Mutating a minibinder against SPT4

The target was transcription elongation factor SPT4 from Enterocytozoonidae.

Target sequence: MERANKSRNRACLNCAIILPSEKFKKEGCPNCPYLNLNKGRNTEAATSNIFSGQIYLLNPSKSWIAKWQRNKDCAPGFYAITVDGDLPDEFILAVEKQGMEYINRTHSFSL

Starting minibinder sequence: LRLRRYIFRVKIPSDDDETVMRVVKRVVKKFAKKNGVEDVLVSSRVYYDKGGNLYVEITLEIPEQ

Co-folded model of the target and the binder:
């Protein structure tokens, strides 16, 4: 077992991108700037440290997995298949104001 | 779905999240381009060898043809 409990990576509850917690706190989510994850305690509220099924997306617009995960418009990078947690209502409203649909990622699709 | 597995072991200077993620990203990005794939299943673990050197073991999986 490697360095369990030392990793501070988190997954965005909206887009599932996996980044170090510090990067979320400094720069926010690259896919979801409207969530302002870099302000206040928003990183803790809108990301989760419980996630599984790590996928690297080289070109999300051409990825079959990204299409099924609703990530085809996202930046290249690391993504979780499942992210355990509920995005709080405040953030869901912000997603919907963008004309987008929030998808709870606690239950991943089957391949 | 059948996956083909590839394992890479890379010496790293430290085990902080940013360093590990940067190294894994470099390996998987090169692998994805070489193999002509748009997405890759990734897992990794950090370990010390017997000499105290720090490594990341990177497991990459893509569908079999």
């Amino acid at each position: 077992m490697e360095r369990a409990n030392k990793s501070r990576n988190r997954a965005c509850l909206n887009c599932a991108i996996i980044l170090p917690s510090e990067k979320f706190k400094k720069e926010g989510c690259p896919n979801c700037p409207y969530l302002n994850l870099n302000k206040g305690r928003n990183t803790e509220a809108a990301t989760s440290n419980i996630f599984s099924g790590q996928i690297y997306l080289l070109n999300p617009s051409k990825s079959w997995i990204a299409k099924w995960q609703r990530n085809k418009d996202c930046a290249p990078g690391f993504y979780a298949i499942t992210v355990d947690g509920d995005l709080p209502d405040e953030f869901i409203l912000a997603v919907e104001k963008q004309g987008m649909e929030y998808i709870n990622r606690t239950h991943s699709f089957s391949l | 779905l059948r996956l083909r597995r590839y394992i890479f072991r890379v010496k790293i200077p430290s085990d902080d999240d940013e360093t590990v993620m940067r190294v894994v990203k470099r390996v998987v990005k090169k692998f994805a381009k070489k193999n002509g794939v748009e997405d890759v299943l990734v897992s990794s673990r950090v370990y010390y060898d017997k000499g105290g050197n720090l490594y990341v073991e990177i497991t990459l999986e893509i569908p079999e043809q």

Every structure and every verdict on binding here came from computation rather than experiment.

The first trial made K25E, and the variant's predicted affinity was higher than that of the starting design. Lys25, in the binder's first helix, had rested against target Phe78. Glutamate kept that contact and also lay against target Tyr56, forming a hydrogen bond with it. A carboxylate is a natural partner for a tyrosine hydroxyl, which may have contributed to the gain. This variant became the working design.

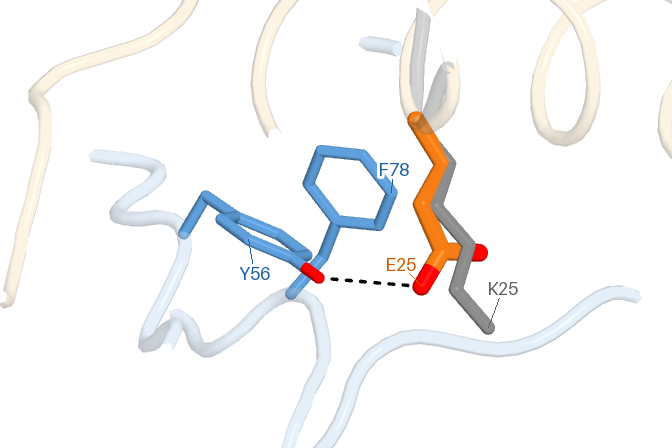
K25E beside target Tyr56 and Phe78, with the old side chain in gray, the new one in orange and target residues in blue. Dashes in these pictures mark polar contacts in a single prediction; the text counts only contacts that most of the models share.

As far as predicted binding went, E38D was about neutral. Glu38, in a binder loop, made a backbone hydrogen bond with target Leu58 and touched Lys62. The shorter aspartate kept both and added hydrogen bonds to target Asn59, while binder Asp15 picked up a salt bridge with target Arg3. These extra polar contacts brought no clear benefit, and Glu38 stayed.

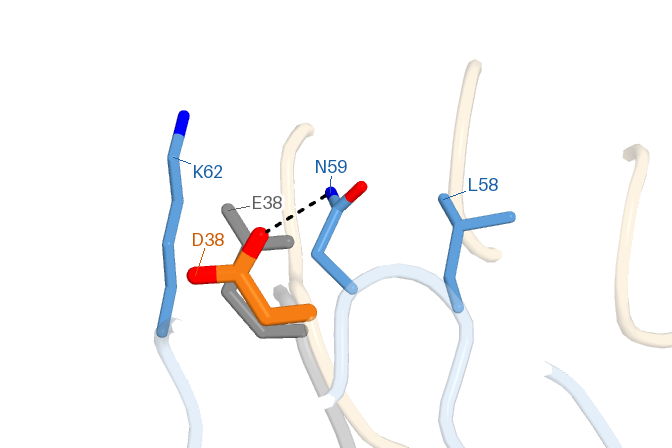
E38D with target Leu58, Asn59 and Lys62.

The computed outcome for V40A, compared with the working design, was a large loss. Position 40, in the binder's second strand, formed a backbone hydrogen bond with target Tyr56 as either valine or alanine, although binder Val28 lost touch with target Phe78. The contacts explained little, but valine favors strands far more than alanine does and may have helped hold this one in shape.

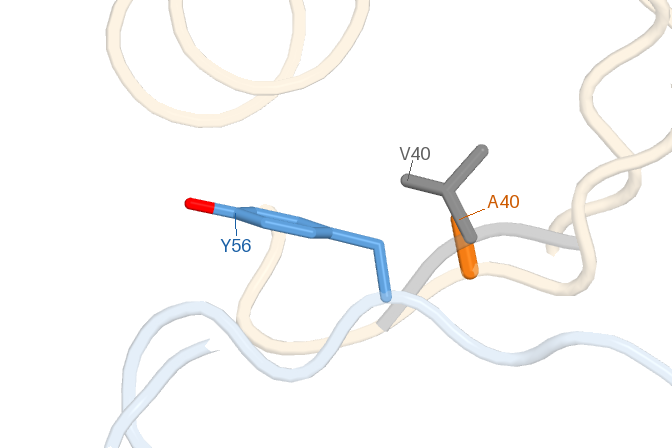
V40A next to target Tyr56.

A double mutant, E25R with S44L, had greatly diminished binding in the model. Arg25 touched target Phe78 but gave up both the hydrogen bond and the packing with Tyr56. Binder Val28 also came away from Phe78, and binder Val42 from Tyr56. Strand position 44 had no stable target contact before or after. The return to a positive charge at 25 was the likelier cause, though the mutations were not separated.

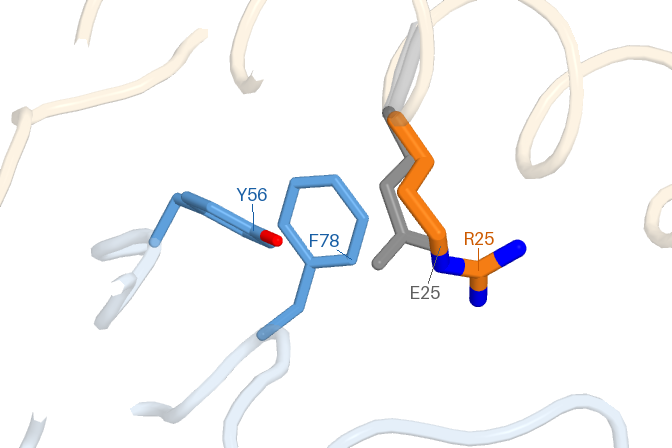
E25R with target Tyr56 and Phe78.

With V28T and V40T together, predicted binding was roughly equal to that of the working design. In the binder's helix, Thr28 still met target Tyr56 but no longer Phe78, while Thr40 kept the backbone bond to Tyr56. Binder Glu25 lost its hydrogen bond, and nearby contacts shifted, with binder Asp39 reaching target Leu57 and binder Leu41 leaving target Ile55. Threonine shares valine's branched shape, which may be why it was tolerated. Neither mutation was kept.

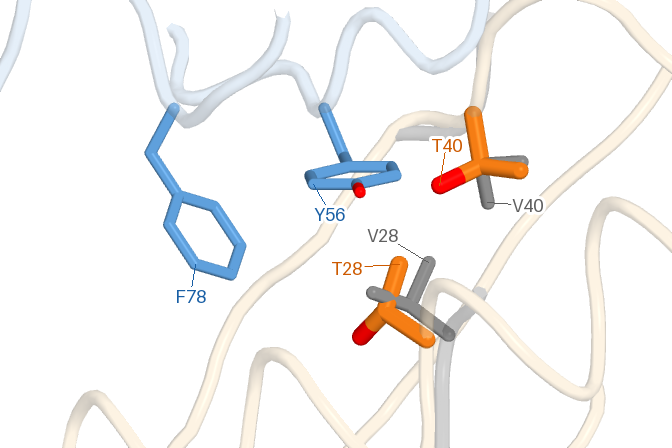
V28T and V40T near target Tyr56 and Phe78.

The variant carrying D17E and E25L had far lower predicted affinity. Asp17, in the binder's first helix, had hydrogen-bonded to target Ser7 and the backbone of Arg8, while nestling against Asn9 and Pro20. Glutamate lengthened that side chain, and leucine at 25 removed the group that bonded to target Tyr56. The model could not place this binder reliably, so there were no new contacts to read, and either mutation could have been responsible.

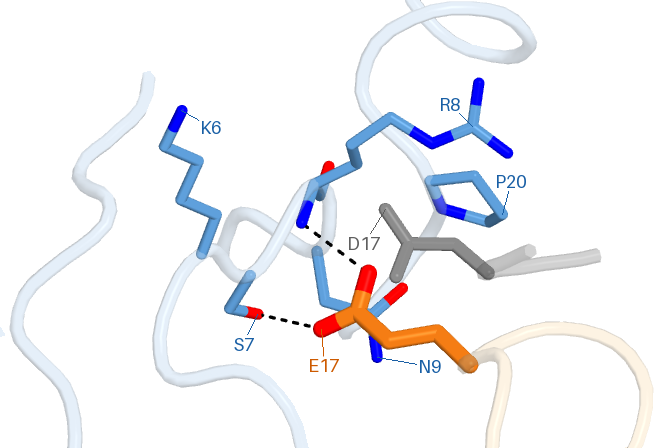
D17E near target Ser7, Arg8, Asn9 and Pro20.

For modelled binding, V28A made little difference. Binder Val28 had touched both target Tyr56 and Phe78, whereas alanine reached only Tyr56, and binder Glu25 again lost its hydrogen bond. Evidently neither that bond nor the contact between position 28 and Phe78 was indispensable, so the bond alone probably did not explain glutamate's advantage at 25. The working design kept Val28.

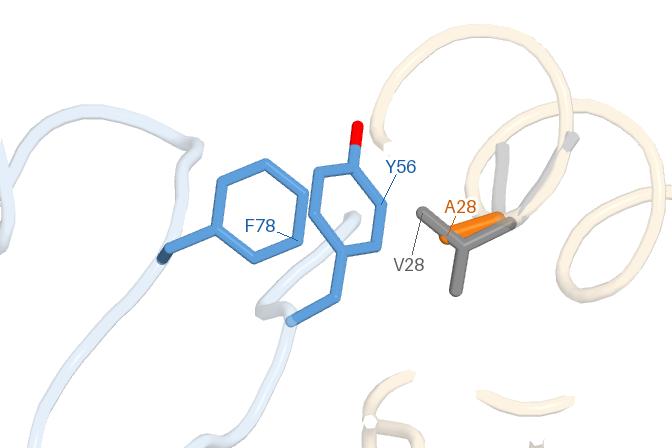
V28A with target Tyr56 and Phe78.

The predicted result of E25Y was a heavy loss. Binder Glu25 had lain against target Tyr56 and Phe78, and with tyrosine in its place no trustworthy arrangement of the complex emerged. An aromatic ring might look like a good match for an aromatic surface, but it may have been too bulky here, and it also removed the negative charge.

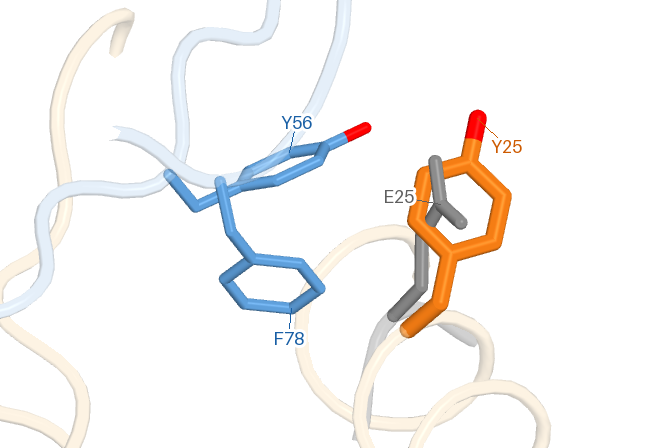
E25Y beside target Tyr56 and Phe78.

The M21L mutant largely preserved computed binding. From the binder's first helix, Met21 spread across a hydrophobic patch formed by target Ile18, Leu19, Pro20 and Phe78. The shorter, branched leucine missed Ile18 but covered the rest, which was apparently enough. Methionine was retained.

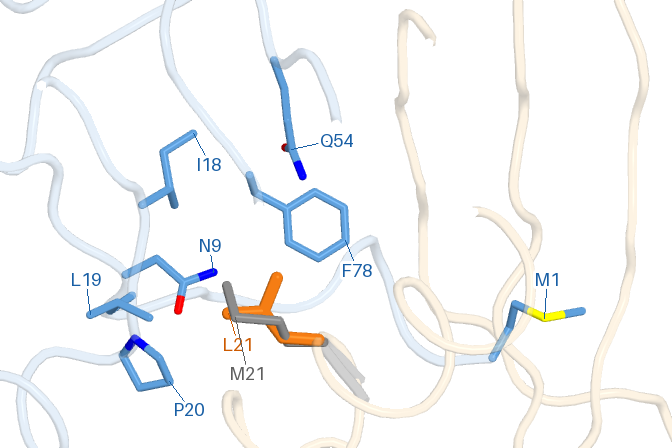
M21L among target Ile18, Leu19, Pro20 and Phe78.

S44P was predicted to bind about as well as the working design. Ser44, in the binder's second strand, had no lasting contact with the target, and proline only grazed target Gln54. Proline lacks a backbone amide hydrogen and often disrupts strands, so its tolerance suggested that this spot lay beyond the stretch that mattered for pairing with the target. It was not adopted.

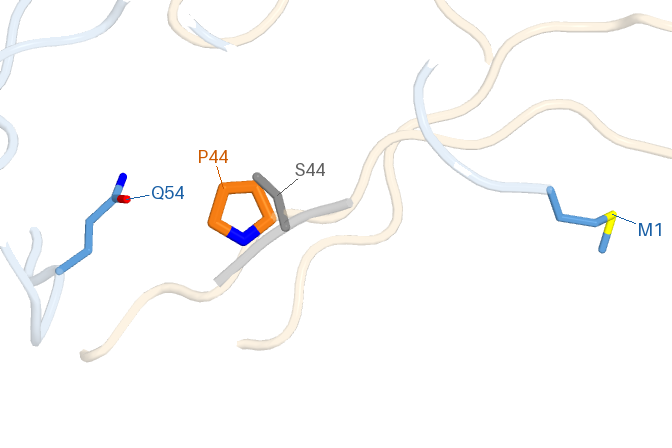
S44P near target Gln54.

Combining D17Q and V42L gave a variant with lower predicted affinity. Binder Gln17 bonded to the backbone of target Arg8 and Asn9 and still touched Pro20, but it lost aspartate's hydrogen bond to Ser7. In the binder's strand, Leu42 kept valine's backbone bond with target Gln54 and its contacts with Tyr56 and Phe78, and also leaned on Gln54 and Ile55. A short, charged side chain may have suited the loop around Ser7 better, but the larger residue at 42 could also have been at fault.

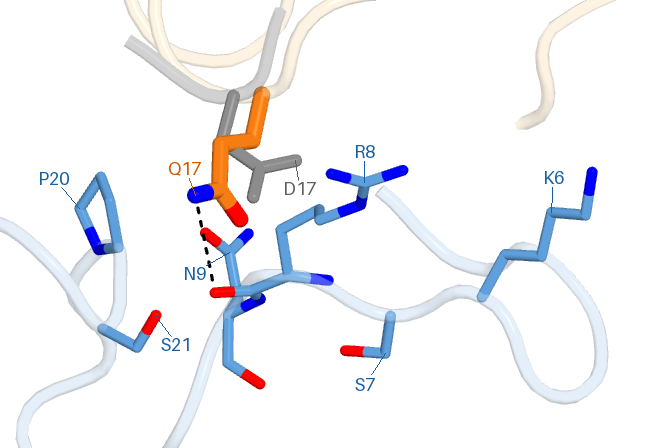
D17Q near target Ser7, Arg8, Asn9 and Pro20.

Where predicted binding was concerned, K33R with E38D was close to neutral. Lys33, in the binder's first helix, had rested on target Leu58, which arginine only brushed. Binder Asp38 again added a backbone bond with target Asn59 and sat against Asn59, Lys62 and Ser63. Since E38D alone had also been neutral, the slimmer contact at 33 seemed to cost little. The working design was unchanged.

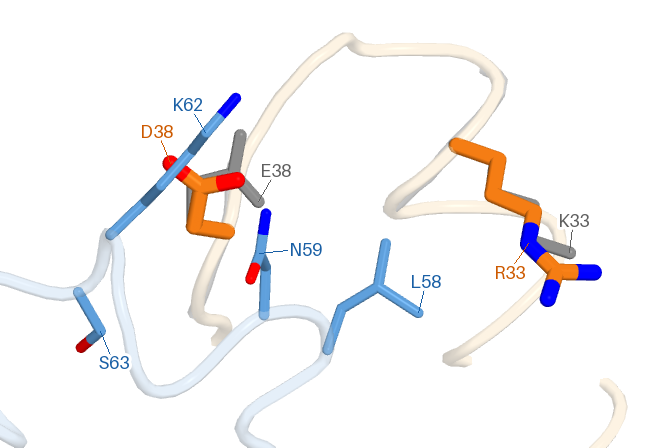
K33R and E38D with target Leu58, Asn59, Lys62 and Ser63.

The modelled outcome for V24W was a steep loss. Val24, in the binder's first helix, touched target Phe78, and tryptophan extended to Gln54 as well. Its neighbors suffered, however: binder Met21 came off target Ile18, and binder Glu25 lost both its bond and its packing with target Tyr56. The large ring probably wedged the helix out of its seat.

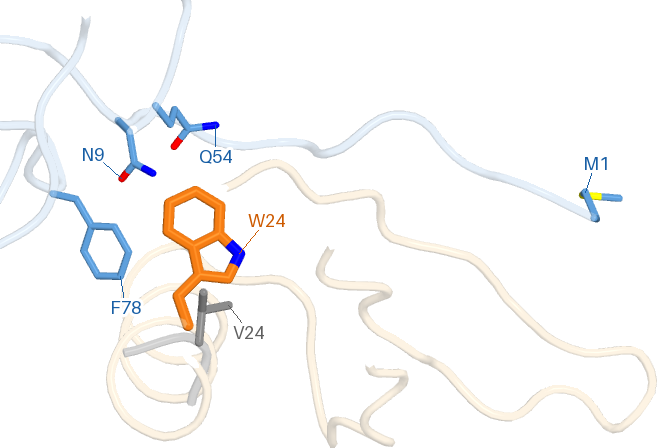
V24W with target Gln54 and Phe78.

In the E25F mutant, predicted binding was sharply diminished. Phenylalanine could not make binder Glu25's hydrogen bond to target Tyr56, and the model found no dependable placement for the binder. With tyrosine faring just as poorly, the inference was that this position beside Tyr56 and Phe78 preferred a slim, acidic side chain to a ring, with or without a hydroxyl.

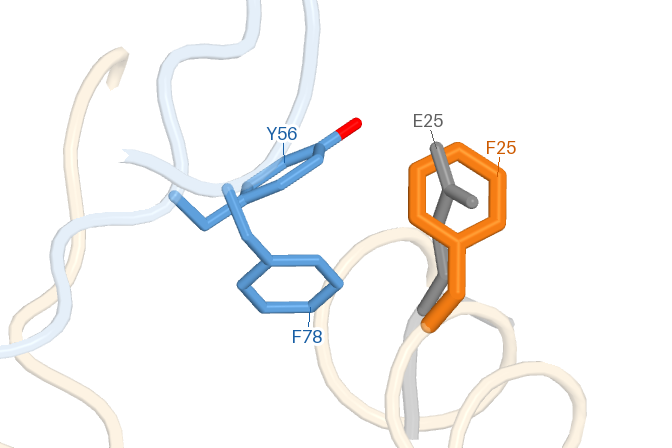
E25F beside target Tyr56 and Phe78.

E38P and L41I together were predicted to bind better than the working design. In the binder's loop, Pro38 kept the backbone bond with target Leu58, added one with Asn59, and fitted against Asn59, Lys62 and Ser63. In the strand, Ile41 kept leucine's contact with target Leu111 but lost Ile55, and binder Asp39 gained a contact with target Leu57. Aspartate at 38 had made similar contacts without a gain, so the benefit may have come from proline stiffening the loop, from isoleucine's preference for strands, or from both. The pair joined K25E in the new working design.

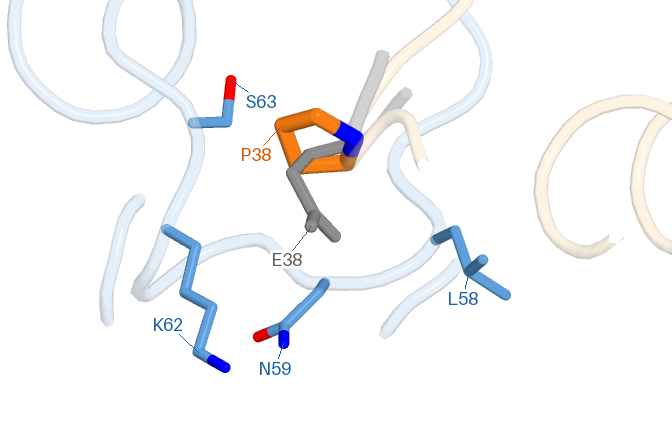
E38P with target Leu58, Asn59, Lys62 and Ser63.

Against that new working design, the variant with V28L and V40I had much lower predicted affinity. Binder Leu28 still touched target Tyr56 and Phe78, and binder Ile40 kept the backbone bond to Tyr56. The losses came elsewhere, as binder Met21, Lys33 and Pro38 ceased to pack against target Ile18, Leu58 and Asn59, respectively. Both new side chains were larger, and crowding by either might have shifted the helix and loop.

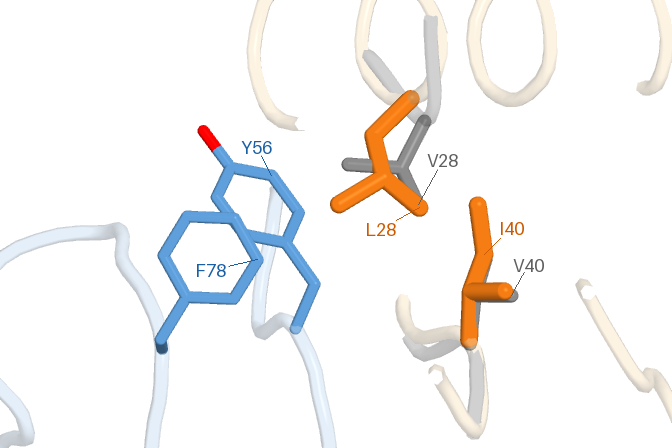
V28L and V40I near target Tyr56 and Phe78.

In terms of computed binding, E18L with K50F was essentially neutral. Position 18, in the binder's first helix, only skimmed target Pro20 as either glutamate or leucine, and loop position 50 had no consistent target contact as lysine or phenylalanine. The added hydrophobic side chains seemed to have little to bury themselves against, and neither was kept.

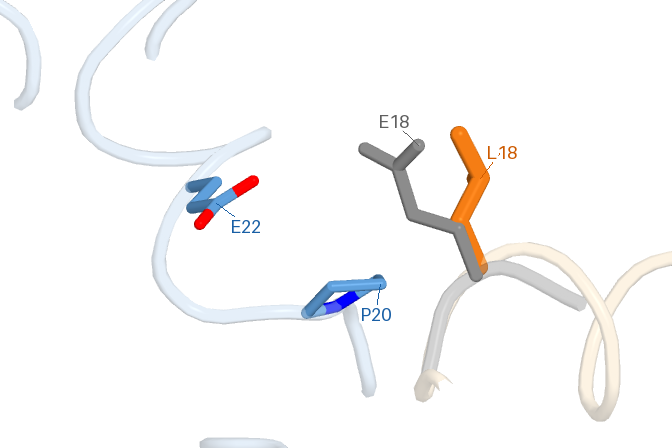
E18L near target Pro20 and Glu22.

The best design overall carried K25E, E38P and L41I. It was predicted to bind far better than the starting design, with a confidently modelled interface.

Final sequence: LRLRRYIFRVKIPSDDDETVMRVVERVVKKFAKKNGVPDVIVSSRVYYDKGGNLYVEITLEIPEQ

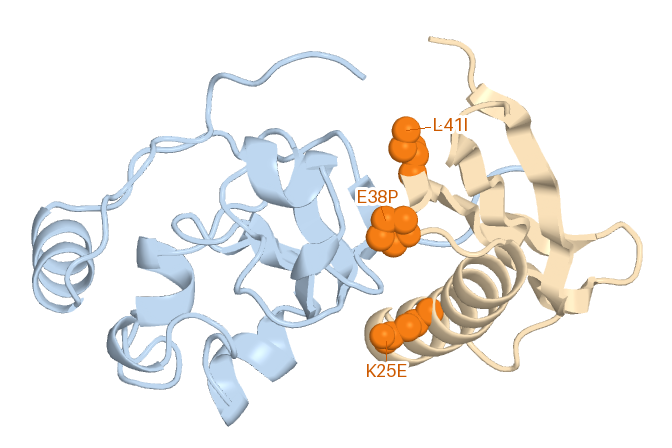
The final complex, with the target in pale blue, the binder in pale orange and the side chains that differ from the start as orange spheres.

Taken together, the predictions favored a binder that laid a helix across target Tyr56 and Phe78 and paired a strand with the target's backbone. On the helix, they preferred glutamate at 25 over lysine, and aromatic rings there were very costly. Position 21 accepted methionine or leucine against target Leu19, Pro20 and Phe78. Positions 24 and 28 did well with compact side chains: valine at 24, and valine, threonine or alanine at 28. Aspartate at 17, bonded to target Ser7 and Arg8, looked worth keeping, although its replacements were only tested in pairs.

Along the binder's loop and strand, the favored arrangement used backbone hydrogen bonds from position 38 to target Leu58 and Asn59, from 40 to Tyr56, and from 42 to Gln54. Proline at 38 with isoleucine at 41 was the best combination tried, alongside valine at 40 and 42. Threonine appeared tolerable at 40, but alanine did not.

The predictions argued against adding bulk in the middle of the interface, as with tryptophan at 24 or the joint enlargement of 28 and 40. They also gave no reward for the changes tried at the binder's outlying positions 18, 44 and 50. A close fit around Tyr56 and Phe78 appeared to matter more than simply touching more of the target.